# Side-chain changes in a minibinder against a Peptidase M15A C-terminal domain-containing protein

The target was a Peptidase M15A C-terminal domain-containing protein from Bacteroidales.

Target sequence: MKHFTIEELTHSDTAIGHSIANNPGAVERENLRRLAERVLDPARERLGAPIYVNSGYRNCAVNRLVGGARRSYHLQGRAADLDTRSGRNAELMRILQSLPHTELLWEQGGRWIHVAL

Starting binder sequence: DEEIERLFRRMQEYLNEQWEYLKALQELIYEAGLEDSPEGRRIQRLIEQNSALSYEFITLMEAYRAAQAA

Computed backbone of the complex, before any changes:
């Protein structure tokens, strides 16, 4: 992993605000590593600018609080919600379209991009 | 012209509102235990269609603006 850390991909303001531990297990950590190495790092390098992770791994409690699906890829450490925060989400989407993914969604008019491996 | 830009913005607002309703429906369908049912798969497909259409309008807006700047 070059540009992302497991800590960054598991950080949750929702979890912190509710005093919930959001710690992935070994399987979920390996999934996050694969997501970062095969998708997020290449995307970051091609964009040439920061990509912010609004949400990565979610445990069951966190996922329920944010209204996530019961079988969400976030529960498995296989998804991240991304935002350039520089008005470049359309460019990031084009880059992600050319990278491996099981799911890639332009959410809420492009306020963030959901990608899963 | 200001009118075409206004229509692009209004269409994006419509698609964002649709997204909100689709997500709300998905939540209710999943709470009813239907996530792995035809209904659960159908609502997910509709969300994917909204995603594709919304992105398509963004790229059309970008192309229009680029043509006007040339």
């Amino acid at each position: 992993m070059k540009h992302f850390t497991i800590e960054e991909l598991t950080h949750s303001d929702t979890a912190i605000g509710h005093s919930i531990a959001n710690n992935p297990g070994a399987v979920e950590r390996e999934n996050l590593r694969r997501l970062a190495e095969r998708v997020l790092d290449p995307a970051r390098e091609r964009l040439g600018a920061p990509i912010y992770v609004n949400s990565g791994y979610r445990n069951c409690a966190v996922n329920r609080l944010v209204g996530g699906a019961r079988r969400s890829y976030h529960l498995q450490g296989r998804a991240a919600d991304l935002d350039t925060r520089s008005g470049r989400n359309a460019e990031l989407m084009r880059i992600l379209q050319s990278l491996p993914h099981t799911e890639l969604l332009w959410e809420q008019g492009g306020r963030w991009i959901h990608v899963a491996l | 012209d200001e009118e075409i830009e206004r229509l692009f913005r209004r269409m994006q607002e419509y698609l964002n509102e649709q997204w909100e309703y689709l997500k709300a429906l998905q939540e209710l369908i999943y709470e009813a235990g239907l996530e792995d049912s035809p209904e659960g798969r159908r609502i997910q497909r509709l969300i994917e269609q909204n995603s594709a259409l919304s992105y398509e309008f963004i790229t059309l807006m970008e192309a229009y603006r680029a043509a006007q700047a040339a």

All structures and binding effects were predicted computationally rather than measured.

## The binder's loop and second helix

The first variant changed the binder from E to K at position 35 and I to M at position 58. E35, in the loop, had hydrogen-bonded to the backbone of target R70 and R71, while I58, in helix 2, lay against target W106. Predicted affinity came out far behind that of the parent, the starting design. K35 touched only target R71, M58 touched target A90 and W106, and binder S54 lost its hydrogen bond to that tryptophan. A lysine beside the target's arginines was probably unfavorable, although the methionine may have contributed.

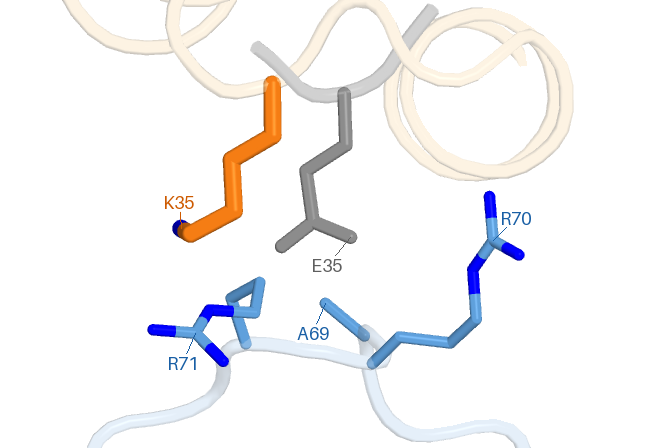
E to K at position 35 near target A69, R70 and R71, with the old side chain gray, the new one orange and target residues blue. Dashes in these pictures mark polar contacts in a single prediction; the text goes by what most predictions agree on, which may be fewer bonds.

D to E at position 36 was paired with S to Y at position 51. Loop residue D36 had formed a salt bridge with target R71. S51, in helix 2, had nestled against target L105 and W106, hydrogen-bonding to the latter's backbone. With these mutations, modelled binding appeared greatly diminished. No reliable pose emerged, possibly because tyrosine was too large for the serine's site.

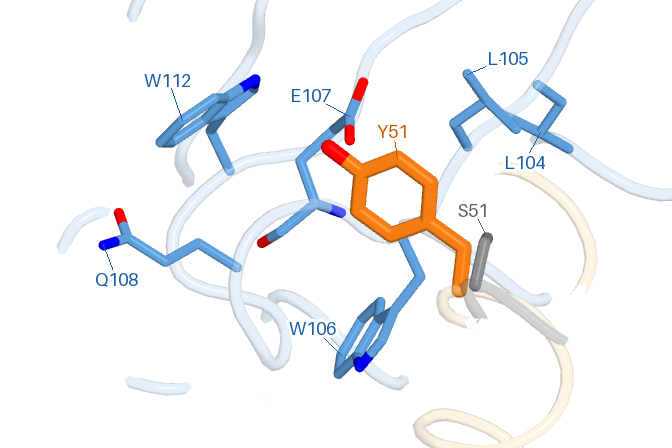
S to Y at position 51, overlaid on the parent's pose near target L105 and W106.

Another variant combined D to E at position 36, E to D at position 48 and S to L at position 51. Alongside the D36 and S51 contacts just described, binder E48 had touched target L105, near the like charge of target E103. The mutations were expected to weaken the complex severely. The binder could not be placed with confidence, and crowding at position 51 was again a plausible cause.

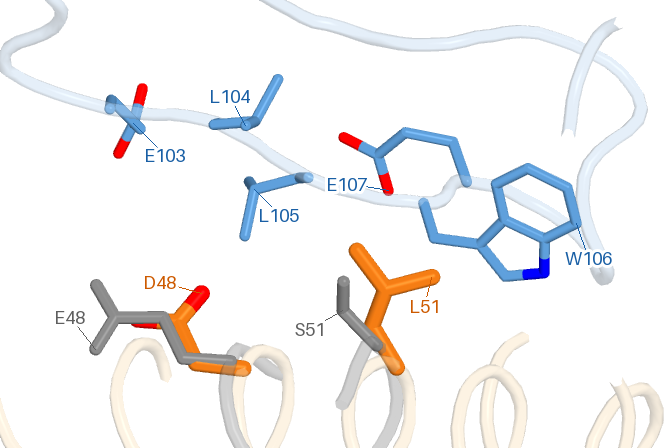
S to L at position 51 and E to D at position 48, overlaid on the parent's pose near target E103, L105 and W106.

E to M at position 20, Q to M at position 44 and I to P at position 58 came next. Binder E20 and Q44 had hydrogen-bonded to target Q108 and E103, respectively, and I58 had touched target W106. The result was predicted to be a far poorer binder. Its contacts were uncertain, but proline may have disrupted helix 2, and methionine is a poor replacement for a hydrogen-bonding side chain.

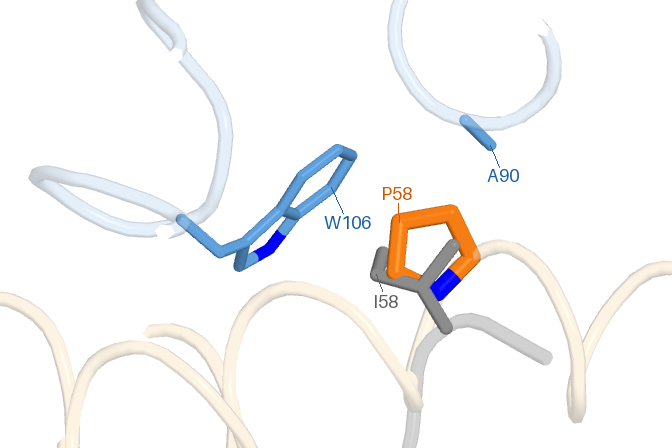
I to P at position 58, overlaid on the parent's pose near target A90 and W106.

S to N at position 51 accompanied Y to N at position 55. Binder S51 had bonded to the backbone of target W106, while Y55 had bonded to that of target A90 and covered target A90, M93 and W106. Computed affinity fell far behind the parent's. No dependable arrangement was found, perhaps because asparagine reproduced neither the serine's close fit nor the ring's broad surface.

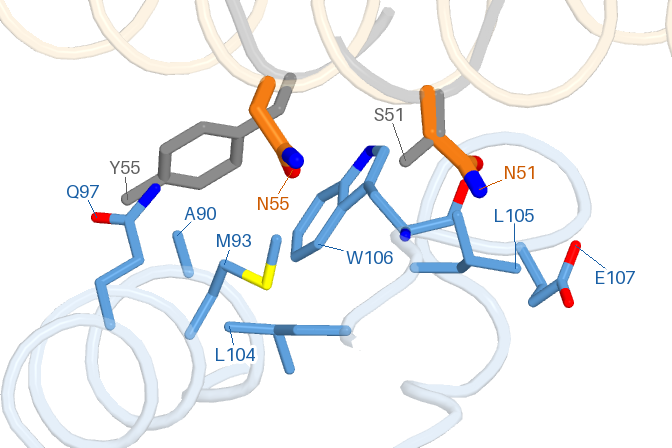
Y to N at position 55 and S to N at position 51, overlaid on the parent's pose near target A90, M93 and W106.

Q to F at position 44 and E to Y at position 62 replaced helix 2 residues that had made a hydrogen bond to target E103 and a salt bridge to target R94, respectively. In their presence, predicted binding appeared diminished. F44 rested on target E103 and L105, and Y62 on target A90, while binder W19 lost its hydrogen bond to target E107. Aromatic packing apparently did not make up for the lost polar interactions.

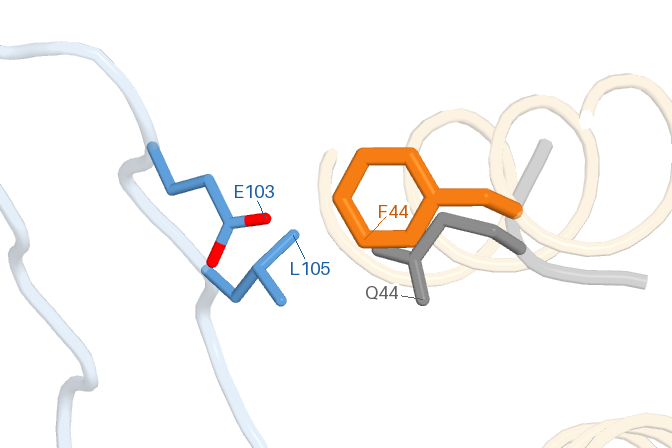
Q to F at position 44 near target E103 and L105.

## The target's arginine loop and W106 strand

Y to F at position 30, E to Y at position 31 and E to Y at position 35 were made together. Binder Y30 had touched target A69, E31 had no stable partner, and E35 had engaged target R70 and R71. This combination was expected to weaken the complex greatly. The pose was unresolved, though losing acidic groups near the target's arginines could explain the result.

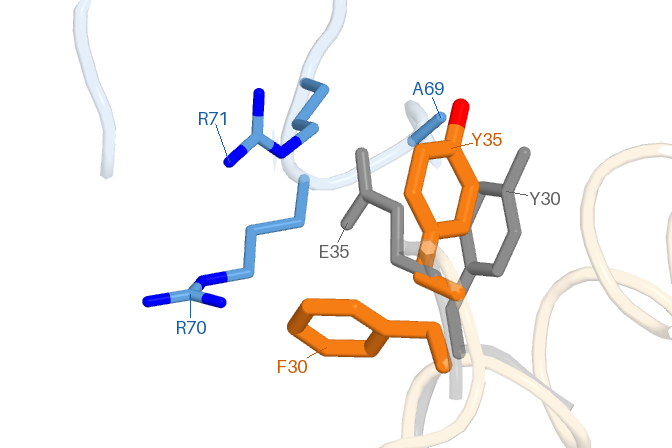
E to Y at position 35 and Y to F at position 30 near target A69, R70 and R71.

E to K at position 20 and E to Q at position 35 altered the binder's hydrogen-bond partners for target Q108 and the arginine loop, respectively. They were predicted to leave a much poorer binder. No trustworthy contacts were obtained. Glutamine retains glutamate's shape without its charge, hinting that charge mattered at position 35, although K20 could also have been responsible.

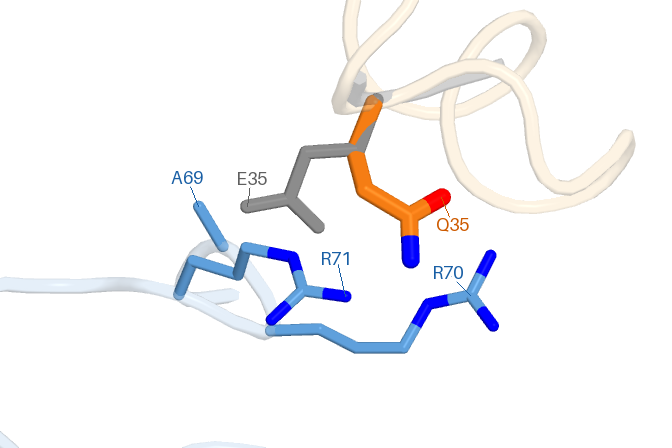
E to Q at position 35, overlaid on the parent's pose near target R70 and R71.

E to H at position 35 was combined with S to D at position 54. Binder E35 had bonded to the backbone of the target's arginines, and S54 to target W106. Set against the parent, predicted affinity came out far behind. The binding mode was uncertain; removing a carboxylate from a basic region and adding one beside a tryptophan may both have been costly.

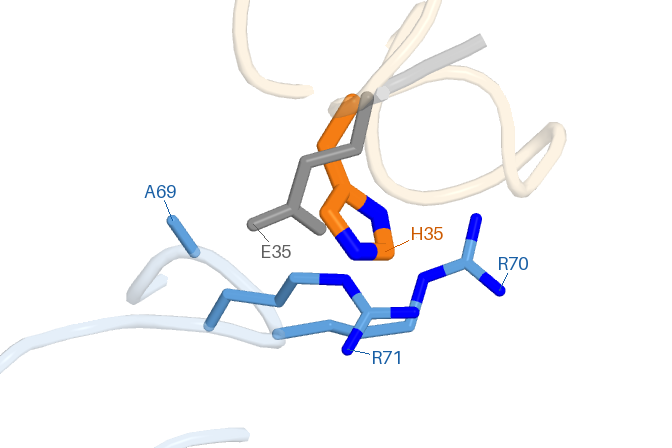
E to H at position 35, overlaid on the parent's pose near target R70 and R71.

E to Q at position 35 returned with E to S at position 48, replacing side chains that had lain against the target's arginines and L105, respectively. Modelled binding appeared sharply reduced, and no pose was well supported. Neutralizing position 35 was again a possible cause, as was shortening the side chain beside target L105.

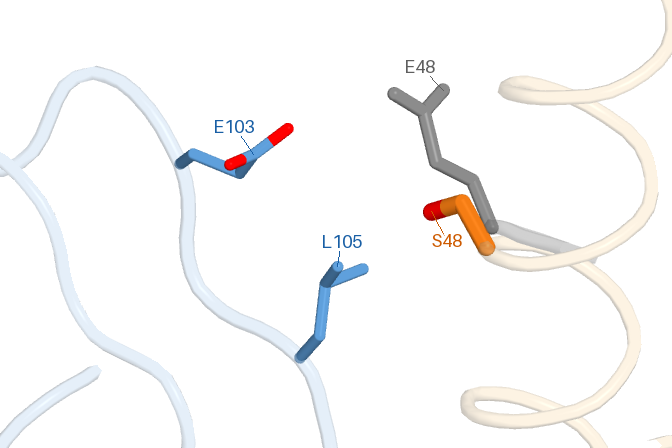
E to S at position 48, overlaid on the parent's pose near target E103 and L105.

E to Q at position 35 was also paired with E to A at position 20, where the glutamates had bonded to the target's arginine loop and Q108. The pair was expected to weaken the complex substantially. Contacts could not be assigned, but similar outcomes with different partner mutations cast suspicion on the shared Q35, without isolating it.

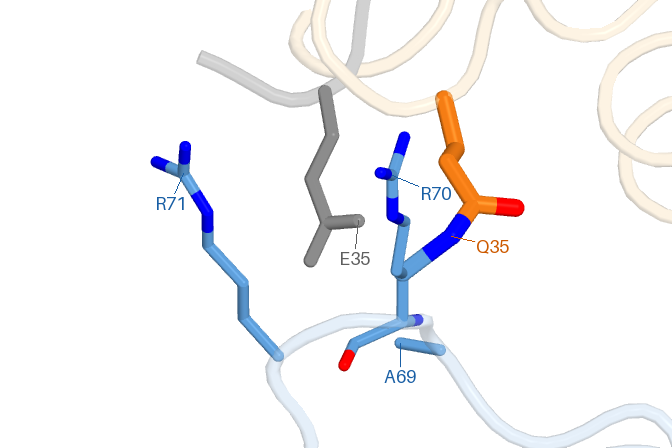
E to Q at position 35 near target A69, R70 and R71.

S to L at position 54 and Y to W at position 55 changed neighbors that had both contacted target W106, with Y55 also reaching target A90 and M93. The variant was predicted to be a far poorer binder than the parent. It found no convincing placement, perhaps because the larger side chains overcrowded this surface.

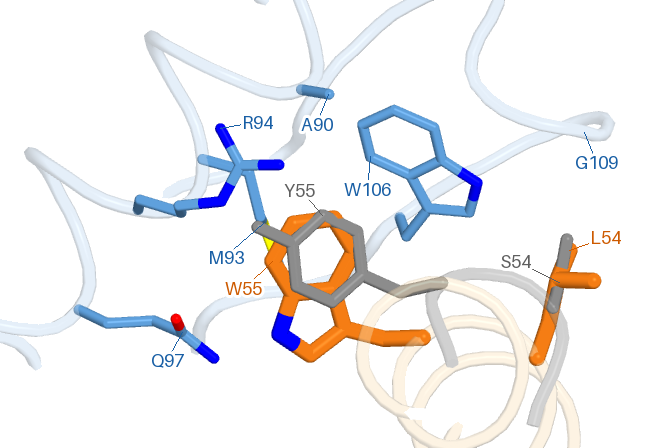
Y to W at position 55 and S to L at position 54 near target A90, M93 and W106.

E to L at position 35 and I to M at position 58 revisited the binder's contacts with the target's arginine loop and W106. Computed affinity trailed the parent's by a wide margin, and the geometry was unreliable. Like every replacement tried for E35, leucine lacked the negative charge that probably suited this loop. The starting design remained the parent.

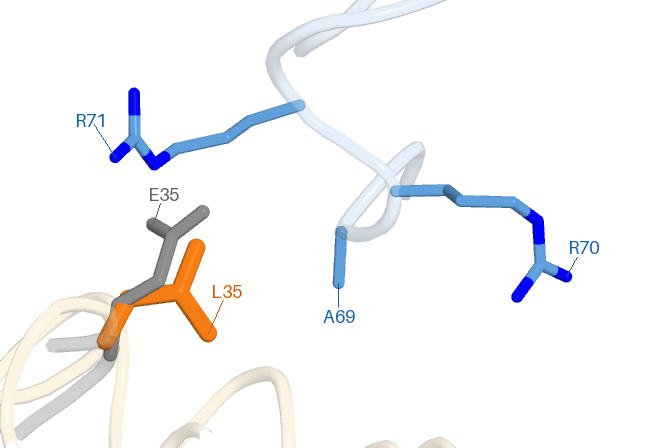
E to L at position 35 near target A69, R70 and R71.

## The binder's helical faces

Q to H at position 12 and E to R at position 27 changed helix 1 residues that had no consistent target contact. With both present, predicted binding appeared enhanced, and this variant became the parent. H12 settled against target G109, while R27 still had no regular partner. The added packing may have helped, as may the shift in charge, but their effects were not separated.

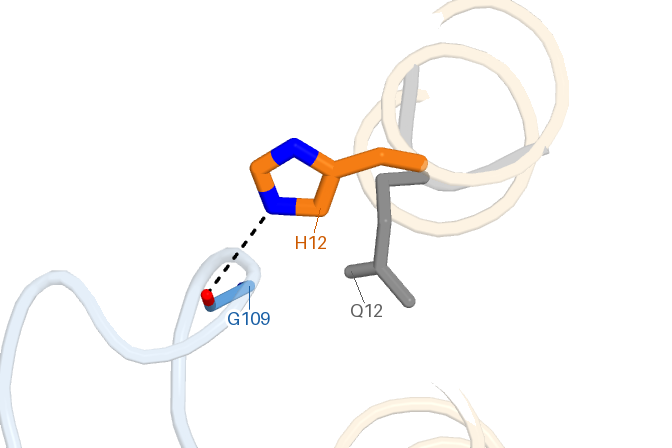
Q to H at position 12 near target G109.

H to N at position 12 was then combined with W to S at position 19. Binder H12 had touched target G109, and W19 had lain across target E107, Q108 and W112, hydrogen-bonding to E107. Predicted affinity came out about even, and the parent was retained. N12 only grazed target G109, and S19 made no lasting contact. New interactions, including a salt bridge from binder K23 to target E107, may have offset the losses.

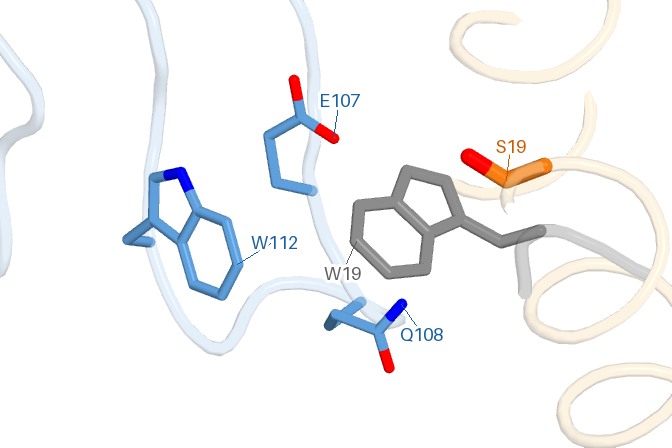
W to S at position 19 near target E107, Q108 and W112.

The next variant carried E to M at position 20, Y to F at position 55 and I to T at position 58. Binder E20 had bonded to target Q108 and Y55 to the backbone of target A90, while I58 had touched target W106. The mutations were predicted to give a better binder and were all carried forward. M20 had no steady partner, and T58 stayed against target W106. F55 gave up the hydrogen bond but packed against target R94 as well as A90, M93 and W106. The ring therefore seemed more important than its hydroxyl, although no single mutation could be credited.

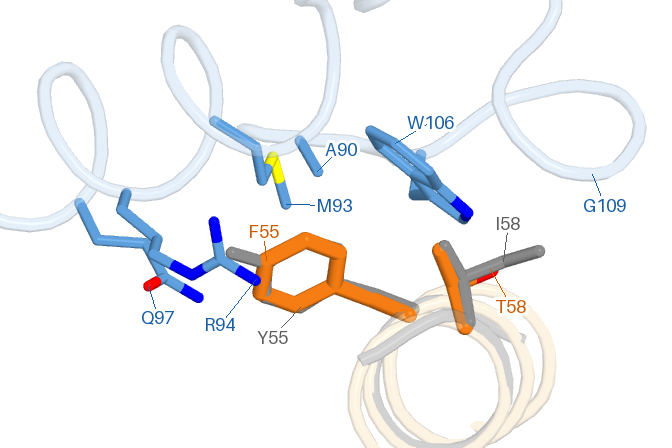
Y to F at position 55 and I to T at position 58 near target A90, M93, R94 and W106.

## Contacts around target R70 and E103

Y to D at position 30, D to E at position 36 and E to K at position 48 replaced residues that had touched target A69, R71 and L105, respectively. They were expected to leave the complex about as stable as before, and were not kept. D30 hydrogen-bonded to the backbone of target R70, E36 preserved the salt bridge to target R71, and K48 removed the like-charge pairing with target E103. These changes were possibly balanced by lost hydrogen bonds from binder E35 to target R71 and from binder Q44 to target E103. Tolerance of E36 here suggested that position 51 had been the greater problem in earlier variants containing it.

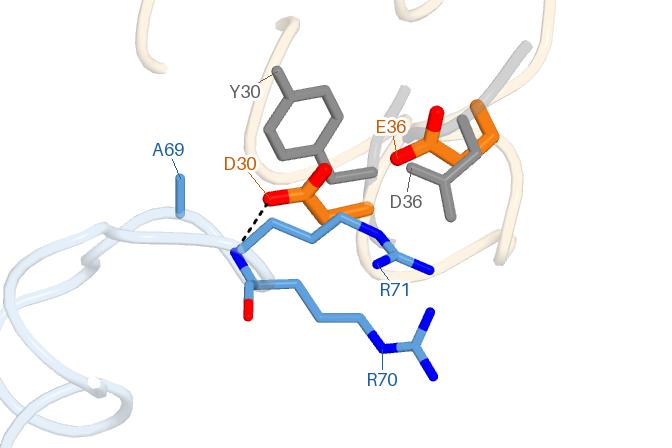
Y to D at position 30 and D to E at position 36 near target A69, R70 and R71.

H to F at position 12 was paired with Q to L at position 44. Binder H12 had rested on target G109, and Q44 had hydrogen-bonded to target E103. With these mutations, modelled binding appeared diminished, so the parent stood. F12 made no persistent contact and L44 merely brushed target E103, suggesting that nonpolar side chains were a poor match at one or both sites.

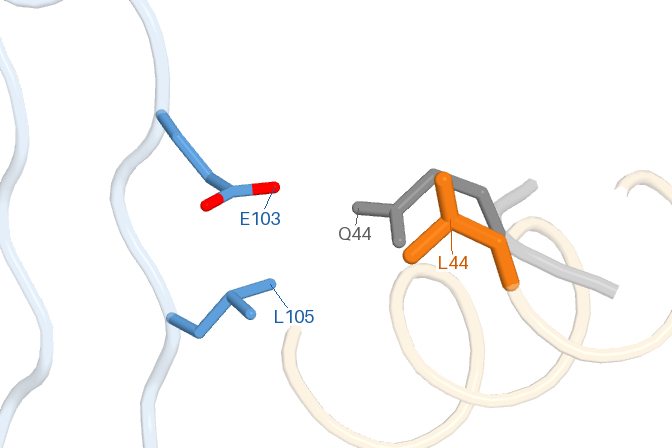
Q to L at position 44 near target E103 and L105.

Q to R at position 26 was combined with Y to D at position 30, both in helix 1. Q26 had lacked a stable contact, and Y30 had touched target A69. The pair was expected to strengthen the complex and was retained. R26 took over the contact with target A69, while D30 packed against target R70 and formed backbone-mediated hydrogen bonds with it. Binder K23 gained a salt bridge to target E107 and binder T58 a hydrogen bond to target W106, although binder E35 lost its bond to the backbone of target R71. Engaging the target's R70 while keeping its A69 covered may explain the gain, but neither mutation was tested alone.

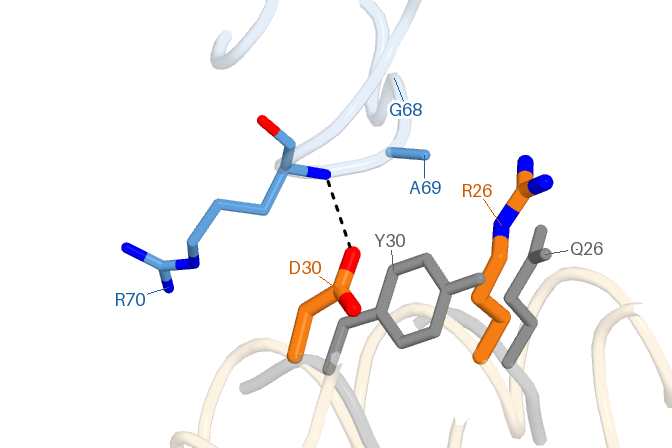
Y to D at position 30 and Q to R at position 26 near target G68, A69 and R70.

## The whole interface

This last variant was the best overall and was predicted to bind far better than the starting design, with a confidently modelled interface. It carried the new residues H12, M20, R26, R27, D30, F55 and T58.

Final binder sequence: DEEIERLFRRMHEYLNEQWMYLKALRRLIDEAGLEDSPEGRRIQRLIEQNSALSFEFTTLMEAYRAAQAA

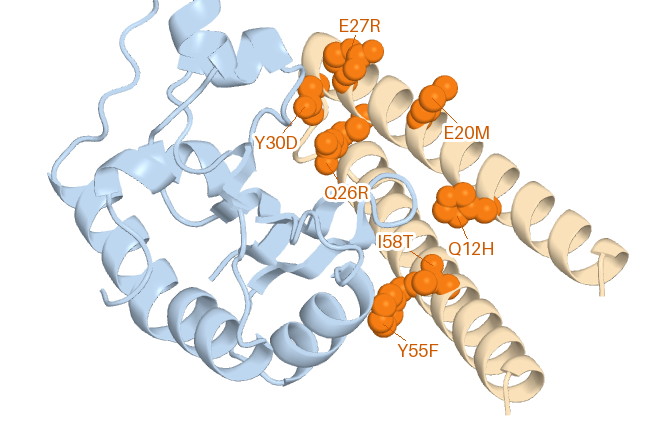
The final complex, with the target pale blue, the binder pale orange and side chains that differ from the start as orange spheres.

At the target's R70 and R71, the predictions favored acidic binder residues: glutamate at position 35, aspartate or glutamate at 36, and aspartate at 30 when accompanied by arginine at 26. Around target W106, they favored a small serine at binder position 51 to reach the strand's backbone, and phenylalanine at 55 together with threonine at 58. On either side, the favored design kept glutamine at 44 for target E103 and glutamate at 62 for target R94. In helix 1, it placed histidine at 12 against target G109 and lysine at 23 against target E107, whereas binder W19 and E20 appeared replaceable.

The predictions argued against removing the charge at binder position 35, enlarging the serines at 51 or 54, placing asparagine or tryptophan at 55, making 44 nonpolar, or putting proline at 58. Because every variant combined mutations, each of these preferences remained an inference.